Scientist: The target is ribosome-binding factor A, with the sequence: MPKTLRSGRLNEEIMREVSDIVKNGMKDPRISQMTSVLRAEVTRDLSFAKVYVSVYGDEAARKDTLEALVAARGYIRSELAKRLSLRRVPALIFVMDDSIEYAIHMSKLIDDVIQDDQHEEE

The starting binder is a nanobody, numbered sequentially along its chain: QVQLQESGGGLVQPGGSLRLSCAASGSISIVNIMGWYRQTPGNQRELVATIDDLGITDYADSLKGRFTISRENAENTVYLQMNSLKPEDTAIYYCKYSGFDEGYNEIAYWGQGTQVTVSS

This is the structural model for those sequences.
Amino acid sequence: MPKTLRSGRLNEEIMREVSDIVKNGMKDPRISQMTSVLRAEVTRDLSFAKVYVSVYGDEAARKDTLEALVAARGYIRSELAKRLSLRRVPALIFVMDDSIEYAIHMSKLIDDVIQDDQHEEE
Amino acid sequence: QVQLQESGGGLVQPGGSLRLSCAASGSISIVNIMGWYRQTPGNQRELVATIDDLGITDYADSLKGRFTISRENAENTVYLQMNSLKPEDTAIYYCKYSGFDEGYNEIAYWGQGTQVTVSS
């Protein structure tokens, strides 16, 4: 299979398995129940995987969740290796991703501006 | 930015041992991988061994048992212990650092390389 198609499949597998590990395989109370794994991006050589995470809540909930995920990187990586049978187990990088909340906010702002622009001259 | 300082190469007799070291300094990311690659003329660099910040290692299959990578956490320094050296181990050995900057962009740096020569 082309490497691009294989990388896309691996990204989805990592996203799914990490989501399950975080939701069902961890009992750290610092991890918010409102945590979502949005996507994963694995590097071409399989050295790293960026795992984008969204936490609905205040800044403290986001910080606590990120700290817990970072502290558990070894455990999560070990569980991921078992599930995917990877030759090289990527090192995990957790990234707090606000892009969905930002996109919703921008969509509302754009809608408001479009309605107002029908009445304003620039 | 990351700087790498390599040492430990040289000339050794067959069956001998060498220990390479590579110290990383600068903007070292928490999650990183350091390791060693080697290159002979006319060939691509090949993996020798890597070790990440958690101490998890990966080795080229042909080198298991003779080469050992280790890491000193406090100094961001990795070592490659090379035992039972053979003439075919003659190569330039390059240290590599892989990590991320503050914006989560992948970054990689290579050392300048150190010559290892195995001959009588």

Colleague: All the structures and outcomes here are computed, not measured by experiment.

Scientist: The first trial makes two replacements in the binder, Ile33Phe and Leu54Tyr. Ile33 in CDR1 rests against the target's Ser47 and Phe48, and Leu54 in CDR2 against its Arg73. Is it true that predicted recognition suffers?

Colleague: True, and severely, so the starting design remains the running best. No reliable complex emerges. The aromatic rings may crowd the interface, but neither can be blamed alone.

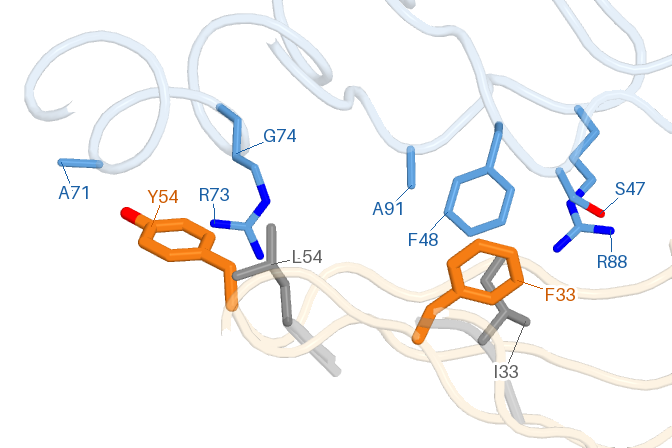
Ile33Phe and Leu54Tyr near target Ser47, Phe48 and Arg73, with old side chains gray, new ones orange and target residues blue. Dashes in these pictures mark polar contacts in a single prediction; the text counts only contacts that most of the models share.

Scientist: Next, Ile33Met comes with Asp52Asn, where the binder's CDR2 aspartate forms a salt bridge with target Arg77. Does this variant lose predicted affinity?

Colleague: Yes, a great deal, and it is dropped. Its placement on the target is uncertain, so I can only suspect the missing charge, the longer side chain at 33, or both.

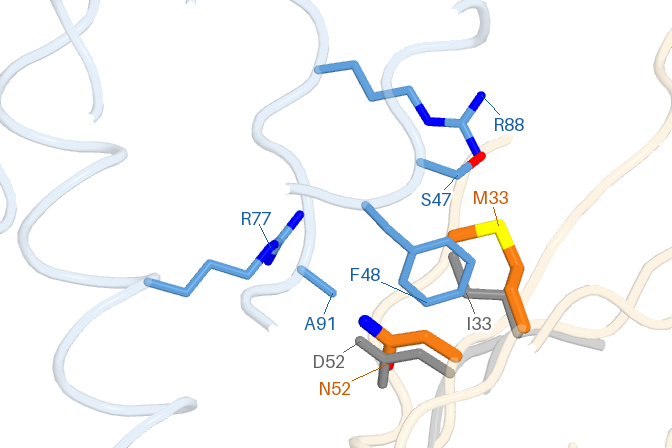
Ile33Met and Asp52Asn near target Ser47, Phe48 and Arg77.

Scientist: The binder's Ile30 in CDR1 only grazes target Arg73, while Asp58 in CDR2 forms a salt bridge with target Arg88. With Ile30Lys and Asp58Tyr, is modelled binding stronger or weaker?

Colleague: Stronger, and this becomes the running best. Lys30 lies against target Val70, while Tyr58 hydrogen-bonds to target Arg87 and leans on Arg88. The binder's Thr50 also gains a hydrogen bond to that Arg88. Together these contacts probably outweigh the lost salt bridge.

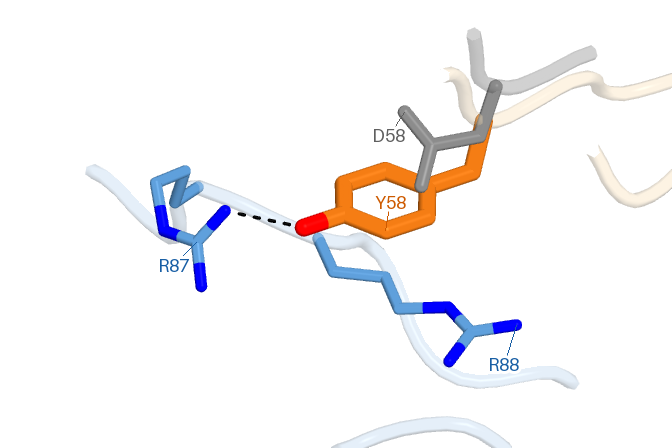
Asp58Tyr beside target Arg87 and Arg88.

Scientist: Asn32 in CDR1 hardly reaches target Phe48. Is the Asn32Trp variant expected to bind less well than the running best?

Colleague: No, about as well, and it is not adopted. Tryptophan also just brushes Phe48, so its large ring apparently adds little to the interface.

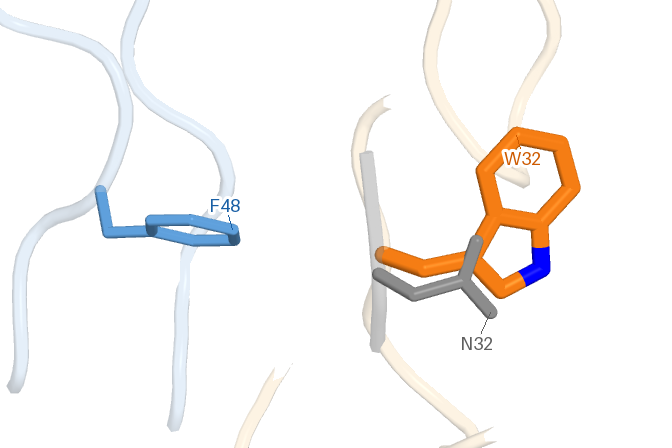
Asn32Trp beside target Phe48.

Scientist: Asp53 in CDR2 makes a salt bridge with target Arg73. What happens to predicted binding with Asp53Asn?

Colleague: It deteriorates sharply, so Asp53 stays. The variant has no dependable bound structure. Asparagine is nearly the same size as aspartate but neutral, which suggests that the negative charge matters here.

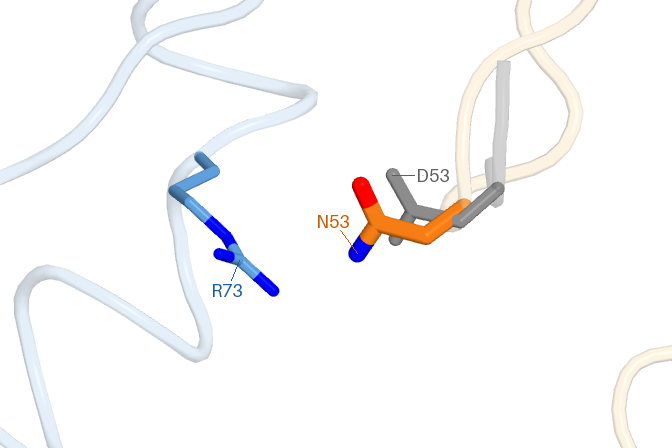
Asp53Asn beside target Arg73.

Scientist: Asp52Pro and Leu54Ser replace the binder's salt bridge partner for target Arg77 and its leucine against Arg73. Suppose I say they impair modelled recognition. True?

Colleague: True, by a wide margin, and both are discarded. There is no trustworthy arrangement to inspect. Proline removes a charge and may distort CDR2, while serine offers less surface for packing.

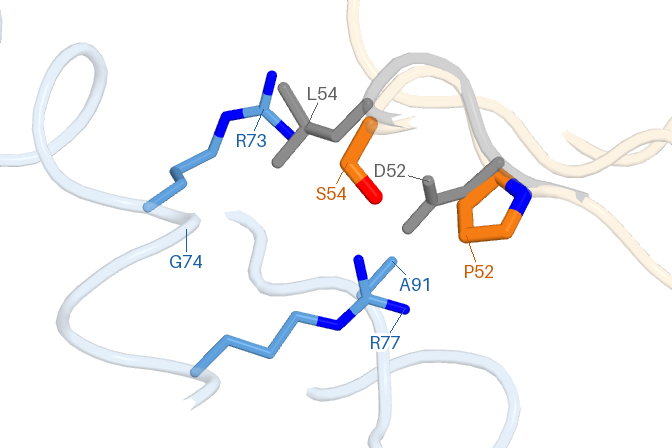
Asp52Pro and Leu54Ser, laid onto the earlier design's pose, near target Arg73, Gly74 and Arg77.

Scientist: Leu54Glu changes only that leucine against target Arg73. Does the variant lose computed affinity?

Colleague: No, it gains predicted affinity and becomes the running best. Glu54 still lies along Arg73, and adds a salt bridge with target Arg77 and a hydrogen bond to the backbone of Gly74. Glutamate seems to suit this basic helix because its methylene groups preserve packing while its carboxylate reaches polar partners.

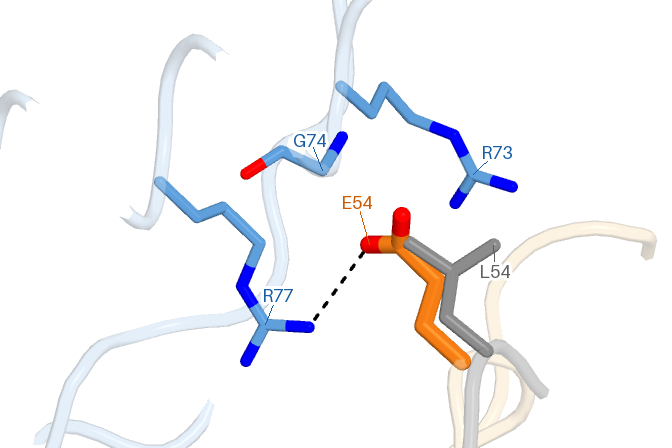
Leu54Glu with target Arg73, Gly74 and Arg77.

Scientist: Ile33Val shortens the binder residue touching target Ser47 and Phe48. Is it predicted to be a stronger or weaker binder than the running best?

Colleague: Neither, about on par, so Ile33 remains. Val33 keeps Phe48 but loses Ser47, and the binder's Lys30 leaves target Val70. Those lost contacts appear to count for little.

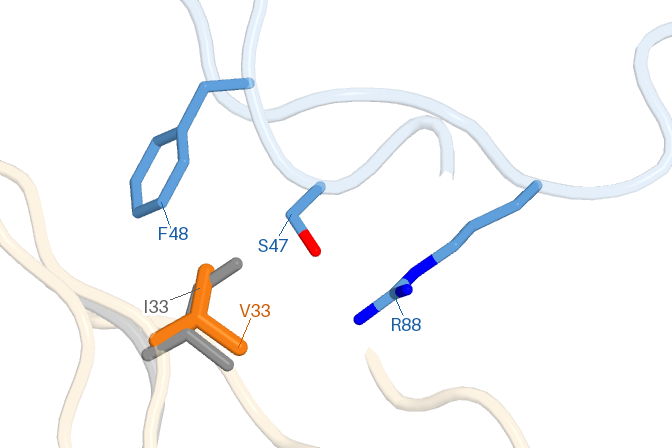
Ile33Val near target Ser47, Phe48 and Arg88.

Scientist: The binder's Asp52 pairs with target Arg77, and its Tyr58 now just rests on Arg88. Does a variant with Asp52Trp and Tyr58Trp bind less well in the predictions?

Colleague: Yes, less well, and neither is kept. Trp52 touches target Ser47, Arg77, Arg88 and Ala91 and hydrogen-bonds to the Ser47 backbone, while Trp58 stays on Arg88. The binder's Glu54 trades packing on target Arg73 for a salt bridge and loses its bond to Gly74, and Lys30 loses target Val70. The added bulk may not repay the missing Asp52 charge and the disturbed neighbours.

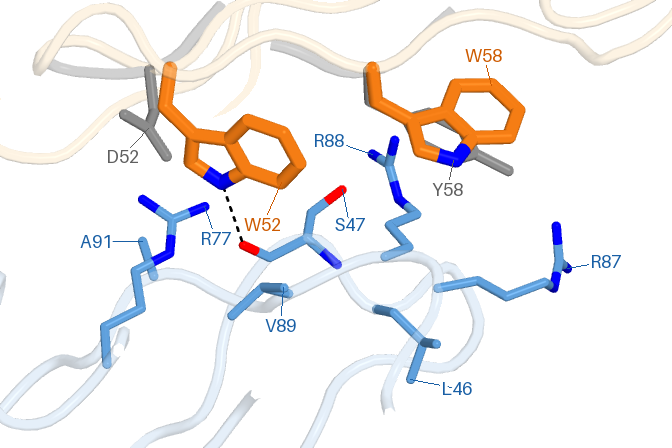
Asp52Trp and Tyr58Trp among target Ser47, Arg77, Arg88 and Ala91.

Scientist: What happens to modelled binding when Tyr58Glu replaces the binder's ring against target Arg88?

Colleague: It deteriorates, so Tyr58 stays. Glu58 touches Arg88 and even forms a salt bridge with it, so the contacts do not explain the result. Perhaps a broad ring against arginine is worth more here than a charge pair that must shed water to form.

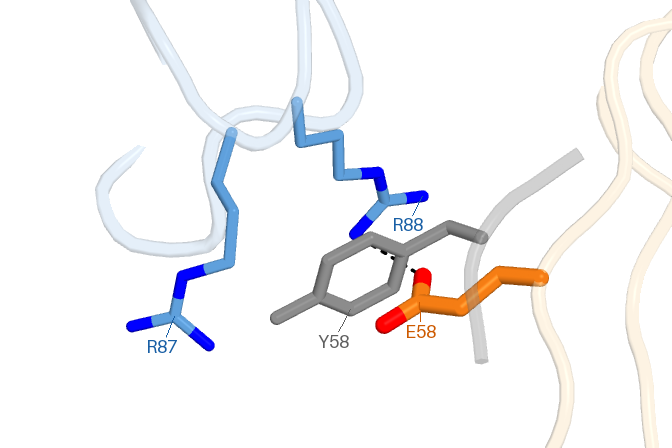
Tyr58Glu beside target Arg87 and Arg88.

Scientist: Ser98 in CDR3 sits against target Phe48. Ser98Gln would impair predicted recognition. True?

Colleague: Not true; it holds steady, and the running best is unchanged. Gln98 meets the same Phe48, and its extra length apparently finds no new partner.

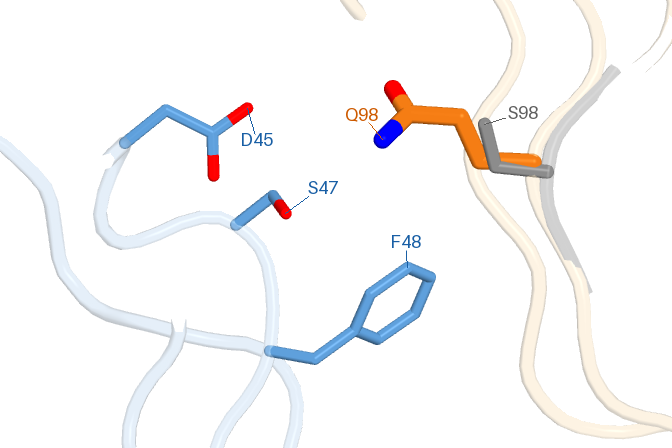
Ser98Gln near target Asp45, Ser47 and Phe48.

Scientist: Now Ser98Gly comes with Phe100Leu. Both original CDR3 residues touch target Phe48, and Phe100 also meets target Lys50 and Ile93. Is this variant expected to lose affinity?

Colleague: Yes, the predicted loss is large, and it is rejected. Gly98 scarcely reaches Phe48, Leu100 keeps only Ile93, and Lys30 slips off target Val70. The binder's Glu54 and Asp61 gain salt bridges to target Arg73 and Arg87 respectively, and its Glu106 meets target Thr43. These gains seemingly cannot offset the thinner packing over the target's strands.

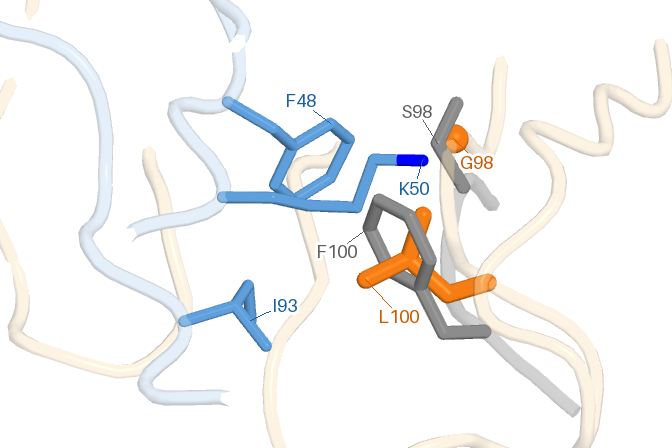
Ser98Gly and Phe100Leu with target Phe48, Lys50 and Ile93.

Scientist: The binder's Asn32 skims target Phe48, and its Ser98 rests on that ring. With Asn32Trp and Ser98Arg together, is computed binding stronger or weaker?

Colleague: Stronger, and both enter the running best. Trp32 still only skims Phe48. Arg98 keeps that ring contact and adds a salt bridge with target Asp45 and a hydrogen bond to Ser47, while the binder's Glu54 gains a salt bridge with target Arg73. Since Asn32Trp alone changes little in an earlier design, arginine is the likelier cause, though it is not tried alone.

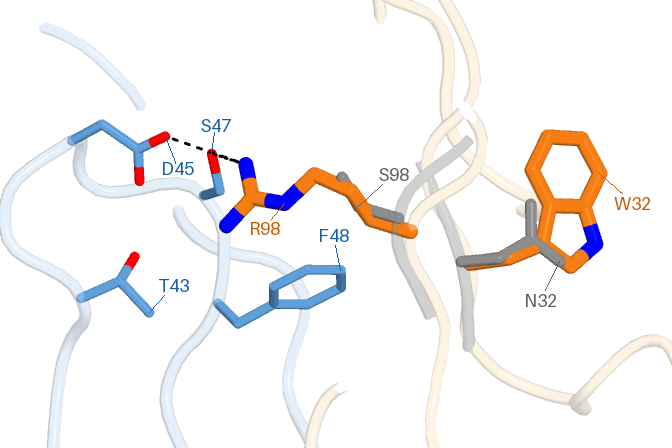
Asn32Trp and Ser98Arg near target Asp45, Ser47 and Phe48.

Scientist: Ile33Val returns on this new background, where the binder's isoleucine still touches target Ser47 and Phe48. Is it predicted to bind less well?

Colleague: No, about as well, and Ile33 is retained. Valine again holds Phe48 without Ser47, and the binder's Glu54 loses its salt bridge to target Arg73. A compact branched side chain seems sufficient at 33.

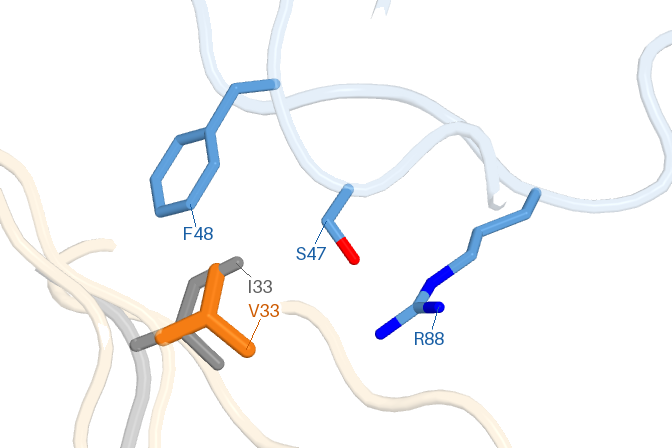
Ile33Val with target Ser47, Phe48 and Arg88.

Scientist: The binder's Asp53 pairs with target Arg73, and Glu106 in CDR3 now lies against target Phe48. What happens to expected binding with Asp53Tyr and Glu106Asp?

Colleague: It falls steeply, so neither is carried forward. Tyr53 touches and hydrogen-bonds to Arg73, but the salt bridge is gone, and the binder's Glu54 loses its hold on that arginine too. The shorter Asp106 leaves Phe48 and only grazes target Thr43. Losing the charge at 53 would fit the Asp53Asn result, though either replacement may contribute.

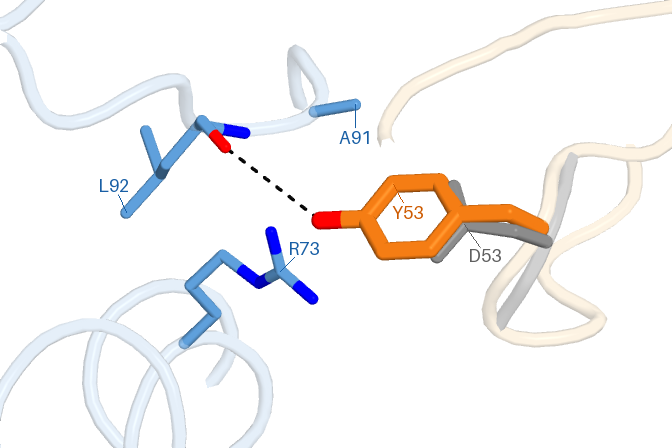
Asp53Tyr near target Arg73, Ala91 and Leu92.

Scientist: Ile56 in CDR2 leans on target Arg77, and the binder's Phe100 covers target Phe48, Lys50 and Ile93. Ile56Leu with Phe100Trp would impair modelled recognition. True?

Colleague: True, greatly, and the running best stands. The variant cannot be placed reliably, so contacts offer no explanation. Tryptophan may be too large, or leucine's different branching may fit poorly.

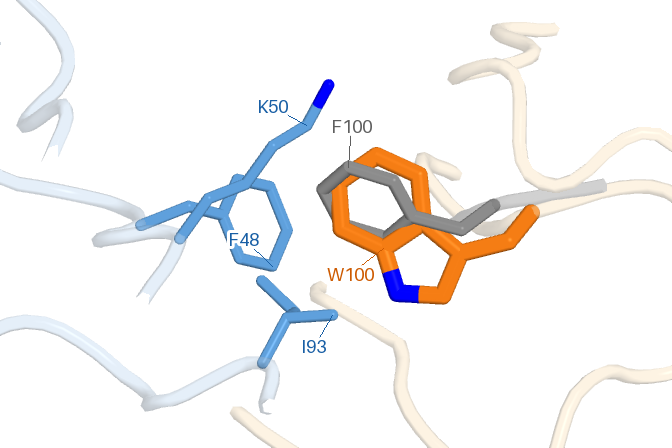
Phe100Trp, laid onto the earlier design's pose, near target Phe48, Lys50 and Ile93.

Scientist: Which design is best overall?

Colleague: The one carrying Ile30Lys, Asn32Trp, Leu54Glu, Asp58Tyr and Ser98Arg. Its interface is modelled with confidence, and it is predicted to bind far better than the start. Its sequence is: QVQLQESGGGLVQPGGSLRLSCAASGSISKVWIMGWYRQTPGNQRELVATIDDEGITYYADSLKGRFTISRENAENTVYLQMNSLKPEDTAIYYCKYRGFDEGYNEIAYWGQGTQVTVSS

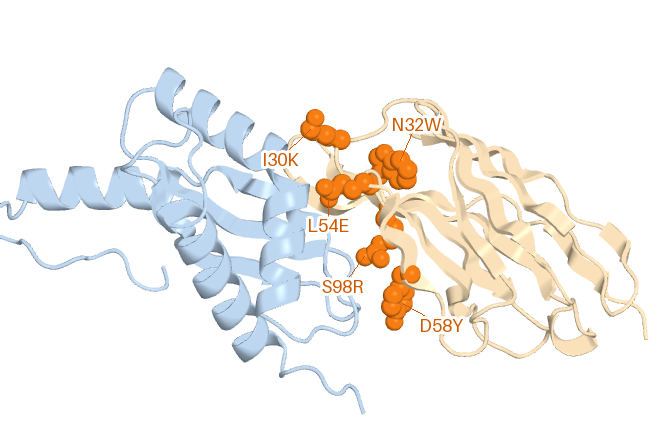
The whole final complex, with the target pale blue, the binder pale orange and side chains that differ from the start as orange spheres.

Scientist: So what does this target want from a binder?

Colleague: The predictions favor acidic side chains at binder positions 52, 53 and 54, facing Arg73 and Arg77 on the target's helix. Against target Arg88, however, they prefer tyrosine to glutamate at 58. They also favor hydrophobic cover over target Phe48, Ile93 and Val95, supplied by the binder's Val31, Ile33, Phe100 and Tyr104, with valine about as good at 33. At the edge of that patch, arginine at 98 appears useful for reaching target Asp45 and Ser47, while position 32 accepts asparagine or tryptophan.

The clearest thing to avoid is neutralizing the binder's Asp53. Paired replacements also caution against removing the acid at 52, putting phenylalanine or methionine at 33, or resizing Phe100, although their individual costs remain uncertain.